# Side-chain swaps in a minibinder against a Fluviicola acyl carrier protein phosphodiesterase

The starting design is a 64-residue minibinder with three helices, set against acyl carrier protein phosphodiesterase from Fluviicola.

Target: MNYLGHIYFSNNNPQLAVANLFGDFTKGKKYLEYPEYIQKGVLLHRKIDNYIDHHHAVLELIHLIRPELPKVAPIAIDIYFDHLLAIHWKQYHPQELQFFLTDFYSKVNLSNTPYPSDFKQFIHSLIERNWLSYYPTEEGLYRMCQGVSNKLSFDNALKQGHEVFYRFQNEITSCFHEYMRDANEYLMAPIL

Starting design: MDDDDDSLSEEERELFRRLLSRFFGVDEDETVDEDGFDDDDDDDDRYRTFKSLLRLLAFFFFFQ

Here is the predicted structure of the unmutated complex.
């Protein structure tokens, strides 16, 4: 999953969510150089990625769509699942997506944290752009597929990734909900 | 909305260049090779780094 999925699985804890996002910027054992609360977030980030990469329904979906998306099916699924999470947000979280994002942004505090300054600037840019609000939109799906496709050195069908999404919409959506049920059970307890 | 509302500022472009160089060891004009898509390798750090790079690219090239 992408940034929205990682934030979702951060247990409604803004400090944990930022540490989770920092997992993209922390290789190997470098997370051990940071305070324990950041280490927990980096390890959560890796647990989330490892779970989706080995989930049986996700692997079956990769196999199904691979003829349309050779080599790039896993990348497309990461985009698709964050798109679907944003669309179906109320099924998984008690707050509406826009209220959740606004509340999260207001609670991010990077003062007196040991994060690198460029990572802090990245978080501020993500917030200022309100980029995650584009995730439930058709434009958002299209532009994410286009942007990634244009940076690949080889010919790829990710430029048509939004069309593949609609063609397999029932299969992708069914897989997404099955994955989310299992992921909520494995990665976090339900909110009571 | 026009590109001026969506496009990256010069500060954001410089941030992107620093993040790429510092955390991924790549220049902004480099493309991502197909070798990074093999996820059944035992090198979890390599595949994880590749996915992290693609998330960063999805953000910055969204606004280009």
């Amino acid at each position: 999953m992408n940034y929205l999925g990682h934030i979702y699985f951060s247990n409604n804890n803004p400090q944990l969510a930022v540490a989770n996002l920092f997992g993209d910027f922390t290789k190997g054992k470098k997370y051990l150089e940071y305070p324990e609360y950041i280490q927990k977030g980096v390890l959560l980030h890796r647990k989330i990625d490892n779970y989706i990469d080995h989930h049986h329904a996700v692997l079956e979906l990769i196999h199904l769509i691979r003829p349309e998306l050779p080599k790039v099916a896993p990348i497309a699924i990461d985009i698709y699942f964050d798109h679907l999470l944003a669309i179906h947000w109320k099924q998984y979280h008690p707050q509406e997506l826009q209220f959740f994002l606004t509340d999260f942004y207001s609670k991010v505090n990077l003062s007196n944290t040991p994060y690198p300054s460029d990572f802090k600037q990245f978080i501020h840019s993500l917030i200022e752009r309100n980029w995650l609000s584009y995730y439930p939109t058709e434009e958002g799906l299209y532009r994410m597929c286009q942007g990634v496709s244009n940076k690949l050195s080889f010919d790829n069908a990710l430029k048509q990734g939004h069309e593949v999404f609609y063609r397999f919409q029932n299969e992708i959506t069914s897989c997404f909900h099955e994955y989310m049920r299992d992921a909520n059970e494995y990665l976090m307890a339900p909110i009571l | 909305m026009d590109d001026d509302d969506d496009s990256l500022s010069e500060e954001e472009r410089e941030l992107f260049r620093r993040l790429l160089s510092r955390f991924f060891g790549v220049d902004e004009d480099e493309t991502v090779d197909e070798d990074g898509f093999d996820d059944d390798d035992d090198d979890d750090d390599r595949y994880r780094t590749f996915k992290s790079l693609l998330r960063l690219l999805a953000f910055f090239f969204f606004f280009q």

Binder helix 3 runs from a charged patch around target D24, D49 and D53 to a largely nonpolar surface around target F122 and W131. Helix 1 lies against target F25 and D118, the following loop hydrogen-bonds to target K151 and S153, and helix 2 meets target K71 and I75.

All structures and binding changes here are computed predictions, with none observed in experiment. Each design modifies the baseline, the best design so far, and every swap is in the binder.

## Design 1: S52H and R55K

Relative to the baseline, S52H with R55K makes a much poorer predicted binder. In helix 3, S52 hydrogen-bonds to target D24, while R55 forms salt bridges with target D24 and D49. The variant has no reliable pose. Histidine may crowd the site, or lysine may fail to reproduce arginine's spread of hydrogen bonds.

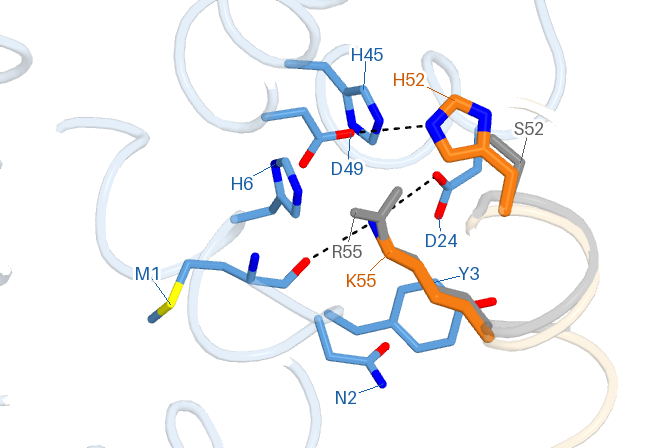
R55K and S52H near target D24 and D49, with old side chains gray, new ones orange and target residues blue. In every panel, a dashed line is a polar contact in that particular model; the text goes by what most predictions agree on, which may be fewer bonds.

## Design 2: L19Q and F61I

Next to the baseline, the L19Q and F61I variant is predicted to bind far worse. L19 in helix 1 rests against target F25, D118 and F122. Glutamine gains a hydrogen bond to the target D118 backbone but loses F122, plausibly a poor trade on a nonpolar patch. I61 in helix 3 keeps phenylalanine's neighbours, target G147 and K151, but may share the blame.

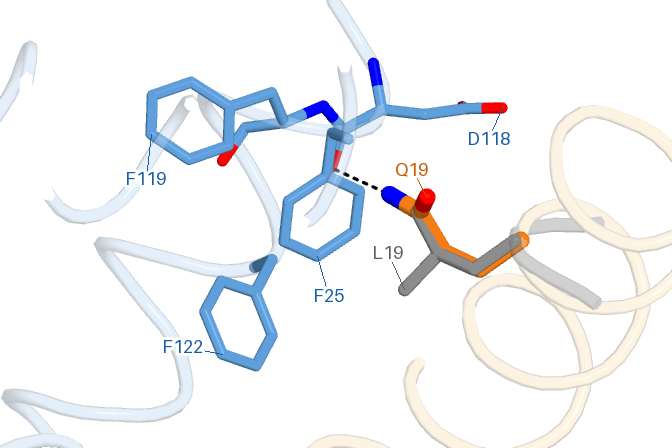
L19Q with target F25, D118, F119 and F122.

## Design 3: D6A, R22E, S52A and F59Y

With D6A, R22E, S52A and F59Y, the modelled complex forms more readily. Y59 in helix 3 keeps the ring's contacts with target F122, L126, R129 and W131 and adds hydrogen bonds to target S125. A52 stays against target D24 without serine's hydrogen bond.

A6, in the N-terminal loop, sheds both a repulsion from target E139 and a salt bridge to target R143. E22 in helix 1 places like charge beside target D118, whose salt bridge passes to binder R18. The tyrosine is an appealing explanation, but no swap is isolated. All four enter the baseline.

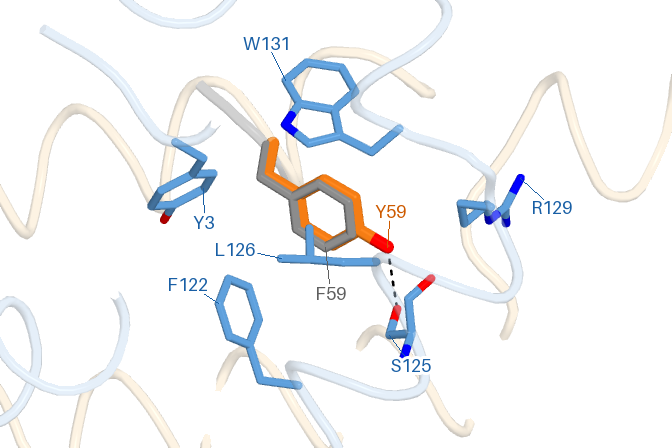
F59Y among target F122, S125, L126, R129 and W131.

## Design 4: S7Q and A52R

Relative to the baseline, S7Q with A52R seems to strongly disfavor predicted complex formation. The model cannot place this variant with confidence. Loop residue S7 binds target R129 through its backbone, which glutamine could also do. Suspicion therefore falls on arginine, which may be too large for alanine's place against target D24 despite its complementary charge.

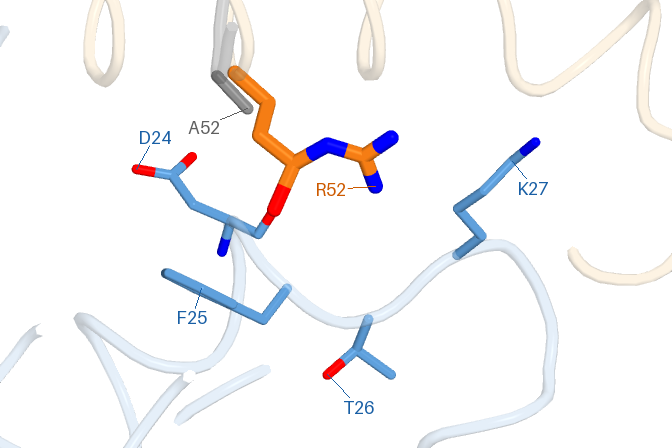
A52R beside target D24, F25, T26 and K27.

## Design 5: F23V and A52Y

F23V with A52Y makes a far poorer predicted binder than the baseline, with no dependable pose. Valine removes the helix 1 ring that covers target F25 and P116, while tyrosine adds bulk against target D24. Lost packing, crowding or both could be responsible.

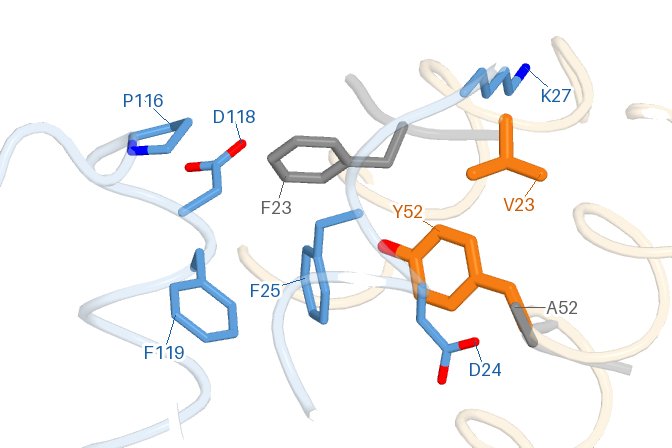
F23V and A52Y near target D24, F25 and P116.

## Design 6: F23W and F24S

Next to the baseline, the F23W and F24S variant is expected to bind much worse. Both helix 1 phenylalanines contact target F25. Tryptophan keeps that contact but exchanges target P116 for D24, and serine has no lasting partner. Binder L19 also loses target F122, suggesting a disturbed hydrophobic cluster.

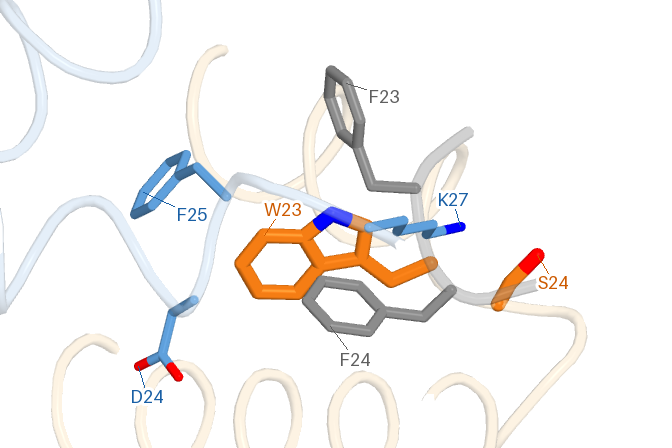
F23W and F24S near target D24, F25 and K27, with the old binder laid onto the new pose.

## Design 7: D2P and L57Y

With D2P and L57Y, the complex is predicted to form more readily. Near the N-terminus, proline meets target Y134, where aspartate had no steady partner. Y57 in helix 3 lies against target K151 as leucine did, perhaps covering more of the lysine's aliphatic stem, and binder A58 gains contact with target W131. Either swap could account for the gain, and both join the baseline.

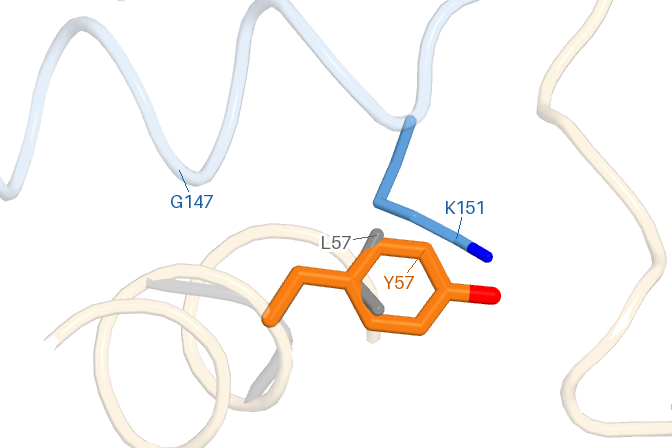
L57Y beside target G147 and K151.

## Design 8: V32I and F61M

Relative to the baseline, V32I with F61M seems to favor complex formation in the model. Loop residue I32 retains valine's backbone hydrogen bonds to target K151 and S153 and its packing against target L152. M61 retains target G147 and K151.

With these partners unchanged, the contacts leave the cause unclear, though subtler fit may matter. Elsewhere, salt bridges appear from binder D5 to target R143 and from binder K51 to target D49, while P2 loses target Y134. Both swaps are carried forward.

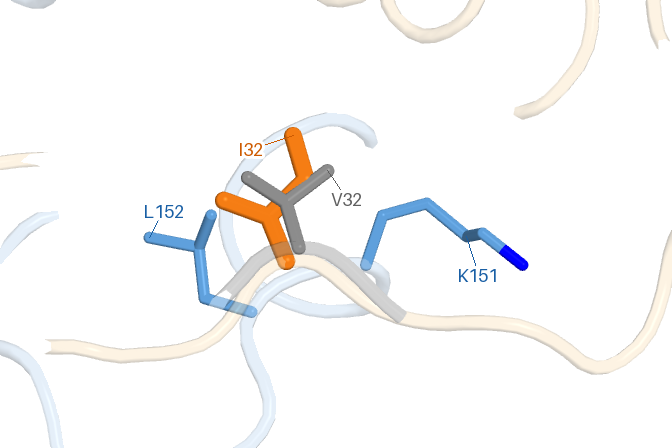
V32I beside target K151 and L152.

## Design 9: F23Y, F37Q, L56Y and Y57K

Together, F23Y, F37Q, L56Y and Y57K make a much poorer predicted binder than the baseline. No trustworthy pose emerges. Glutamine removes the helix 2 ring from target V72, I75, L152 and F154. The tyrosines add size and polarity around target F25, and K57 puts positive charge where tyrosine met target K151. Any of these could contribute.

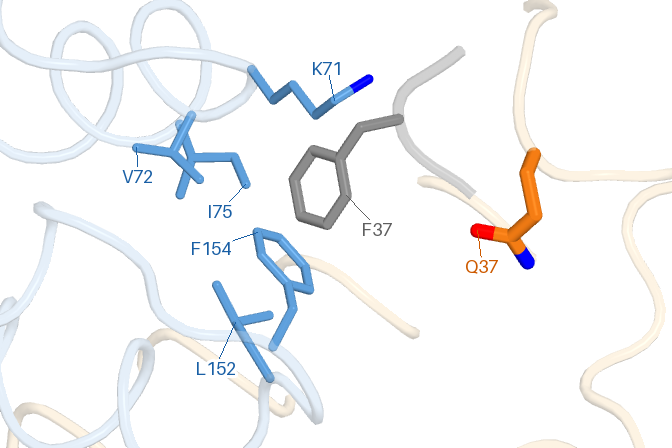
F37Q near target V72, I75, L152 and F154, with the variant laid onto the earlier design's pose.

## Design 10: E22M, F60E, F62S and F63W

Next to the baseline, the E22M, F60E, F62S and F63W variant is predicted to bind far worse. At the end of helix 3, F62 contacts target W131, Y134, G140, R143 and M144, whereas serine only grazes R143. E60 loses target F122, and W63 keeps target W131 but loses R129 and Y134. This lost aromatic packing probably outweighs any relief from removing the charge beside target D118 with M22.

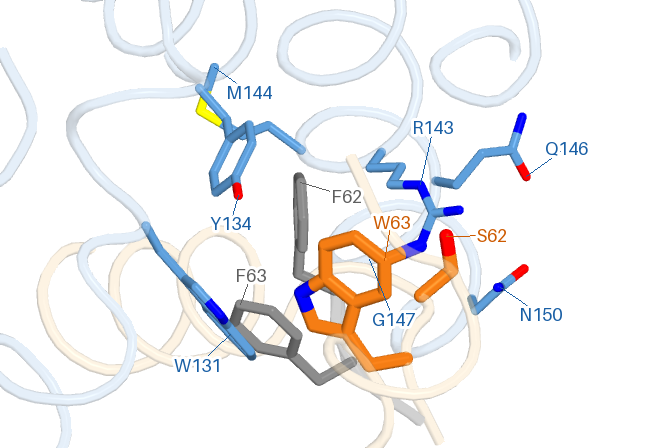
F62S and F63W near target W131, Y134, R143 and M144.

## Design 11: E22Q and F37L

With E22Q and F37L, the modelled complex forms about as readily as the baseline's. Glutamine removes the like charge near target D118 and only brushes the surface. Leucine keeps target I75 and F154 but gives up K71, V72 and L152. A smaller hydrophobe seems tolerable here, unless the swaps offset each other. Neither is kept.

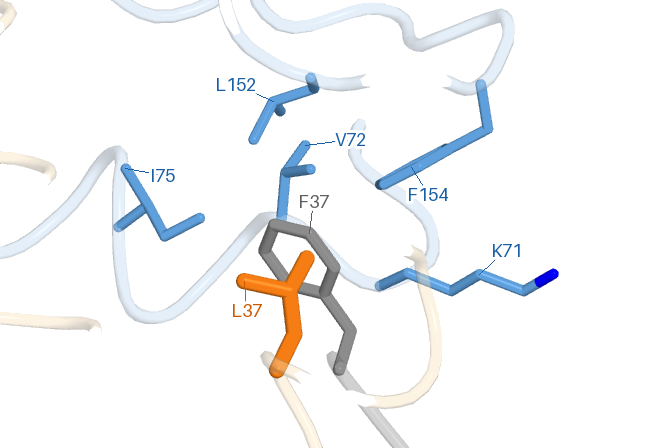
F37L with target K71, V72, I75, L152 and F154.

## Design 12: L19F and D38H

Relative to the baseline, L19F with D38H seems to disfavor predicted complex formation. Phenylalanine adds target F25 and F119 to leucine's contacts, but histidine in helix 2 forfeits aspartate's salt bridge to target K71. Binder L56 also loses its backbone hydrogen bond to target Y3. The missing charge pair or an oversized ring could explain the decline.

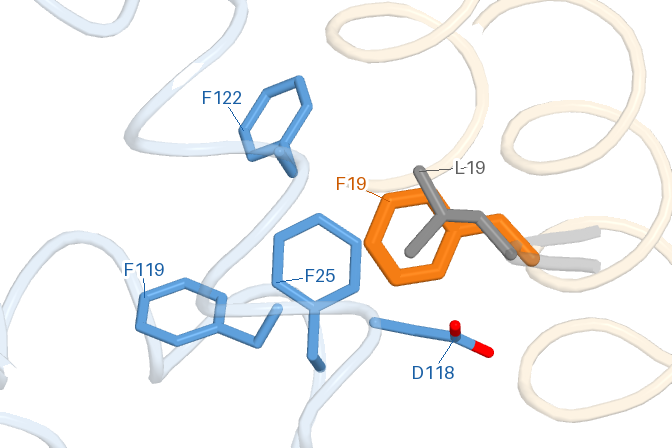
L19F among target F25, D118, F119 and F122.

## Design 13: E22Q and T49Q

E22Q with T49Q makes a predicted binder roughly equivalent to the baseline. Q49 in helix 3 leans against target K27 just as threonine does. Q22 again removes the like charge near target D118 without evident benefit, suggesting that this repulsion costs little. The baseline stands.

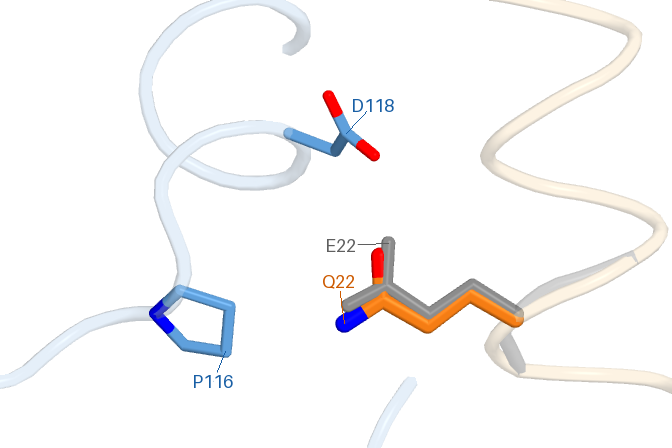
E22Q beside target P116 and D118.

## Design 14: S9T and K51R

Next to the baseline, the S9T and K51R variant is expected to bind about equally well. Loop position 9 only skims target R129 with either residue. R51 in helix 3 preserves lysine's salt bridges to target D49, D53 and D78 and adds a hydrogen bond to the D49 backbone. Either positive side chain appears to suit this acidic cluster. Neither swap is adopted.

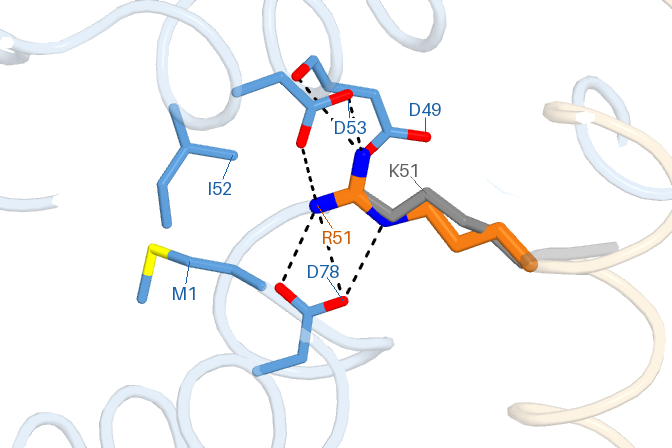
K51R among target D49, D53 and D78.

## Design 15: I32A and L56E

With I32A and L56E, the complex is predicted to form far less readily. Alanine loses all of isoleucine's contacts with target K151, L152 and S153, including the backbone hydrogen bonds. E56 in helix 3 still hydrogen-bonds to target Y3 but loses F25 and F122, whose rings are poor partners for a carboxylate. The pose shifts, suggesting that one or both hydrophobic side chains help seat the binder.

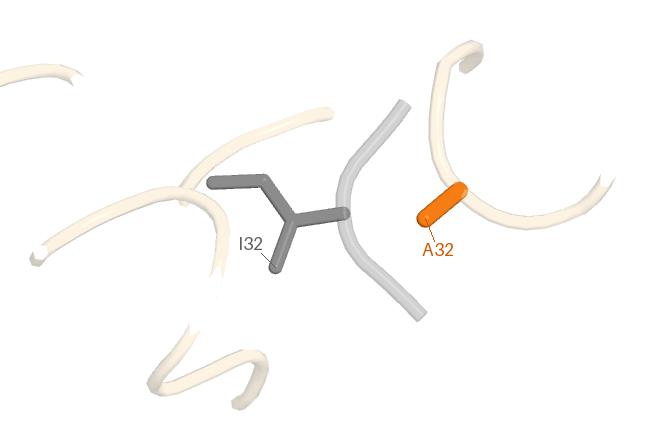
I32A, with the old binder laid onto the new pose and no target residue close enough to draw.

## The resulting design

Design 8 is the best overall, carrying D2P, D6A, R22E, V32I, S52A, L57Y, F59Y and F61M. It has a confidently modelled interface and is predicted to bind far better than the start.

Final design: MPDDDASLSEEERELFRRLLSEFFGVDEDETIDEDGFDDDDDDDDRYRTFKALLRLYAYFMFFQ

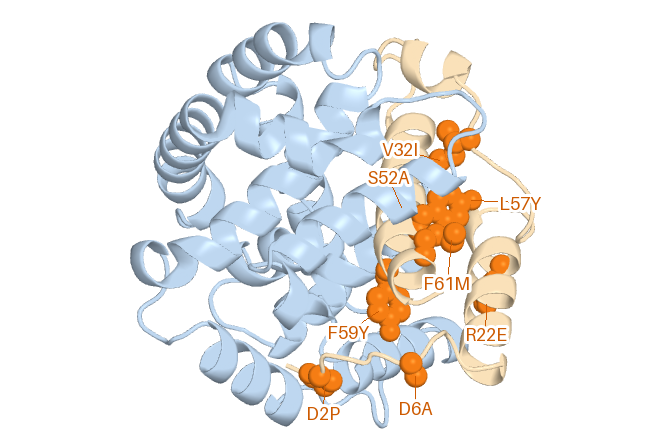
The whole final complex, with the target pale blue, the binder pale orange and side chains that differ from the start as orange spheres.

## What this target wants

The predictions favor hydrophobic coverage of target F25 and F122 by binder L19, F23, F24, L56 and F60, and aromatic packing around target W131 by Y59, F62 and F63. Around target K151 and L152, they favor binder I32 with its backbone pairing, Y57 and M61. Binder position 37 accepts phenylalanine or leucine.

At the acidic patch, the predictions favor lysine or arginine at binder 51, a retained R55 and a small residue at 52. Binder D38 is worth keeping opposite target K71, while positions 9, 22 and 49 look more permissive.

Because swaps always come in groups, these preferences are inferences. The clearest things to avoid are bulk at binder 52 and small or polar replacements in the hydrophobic clusters.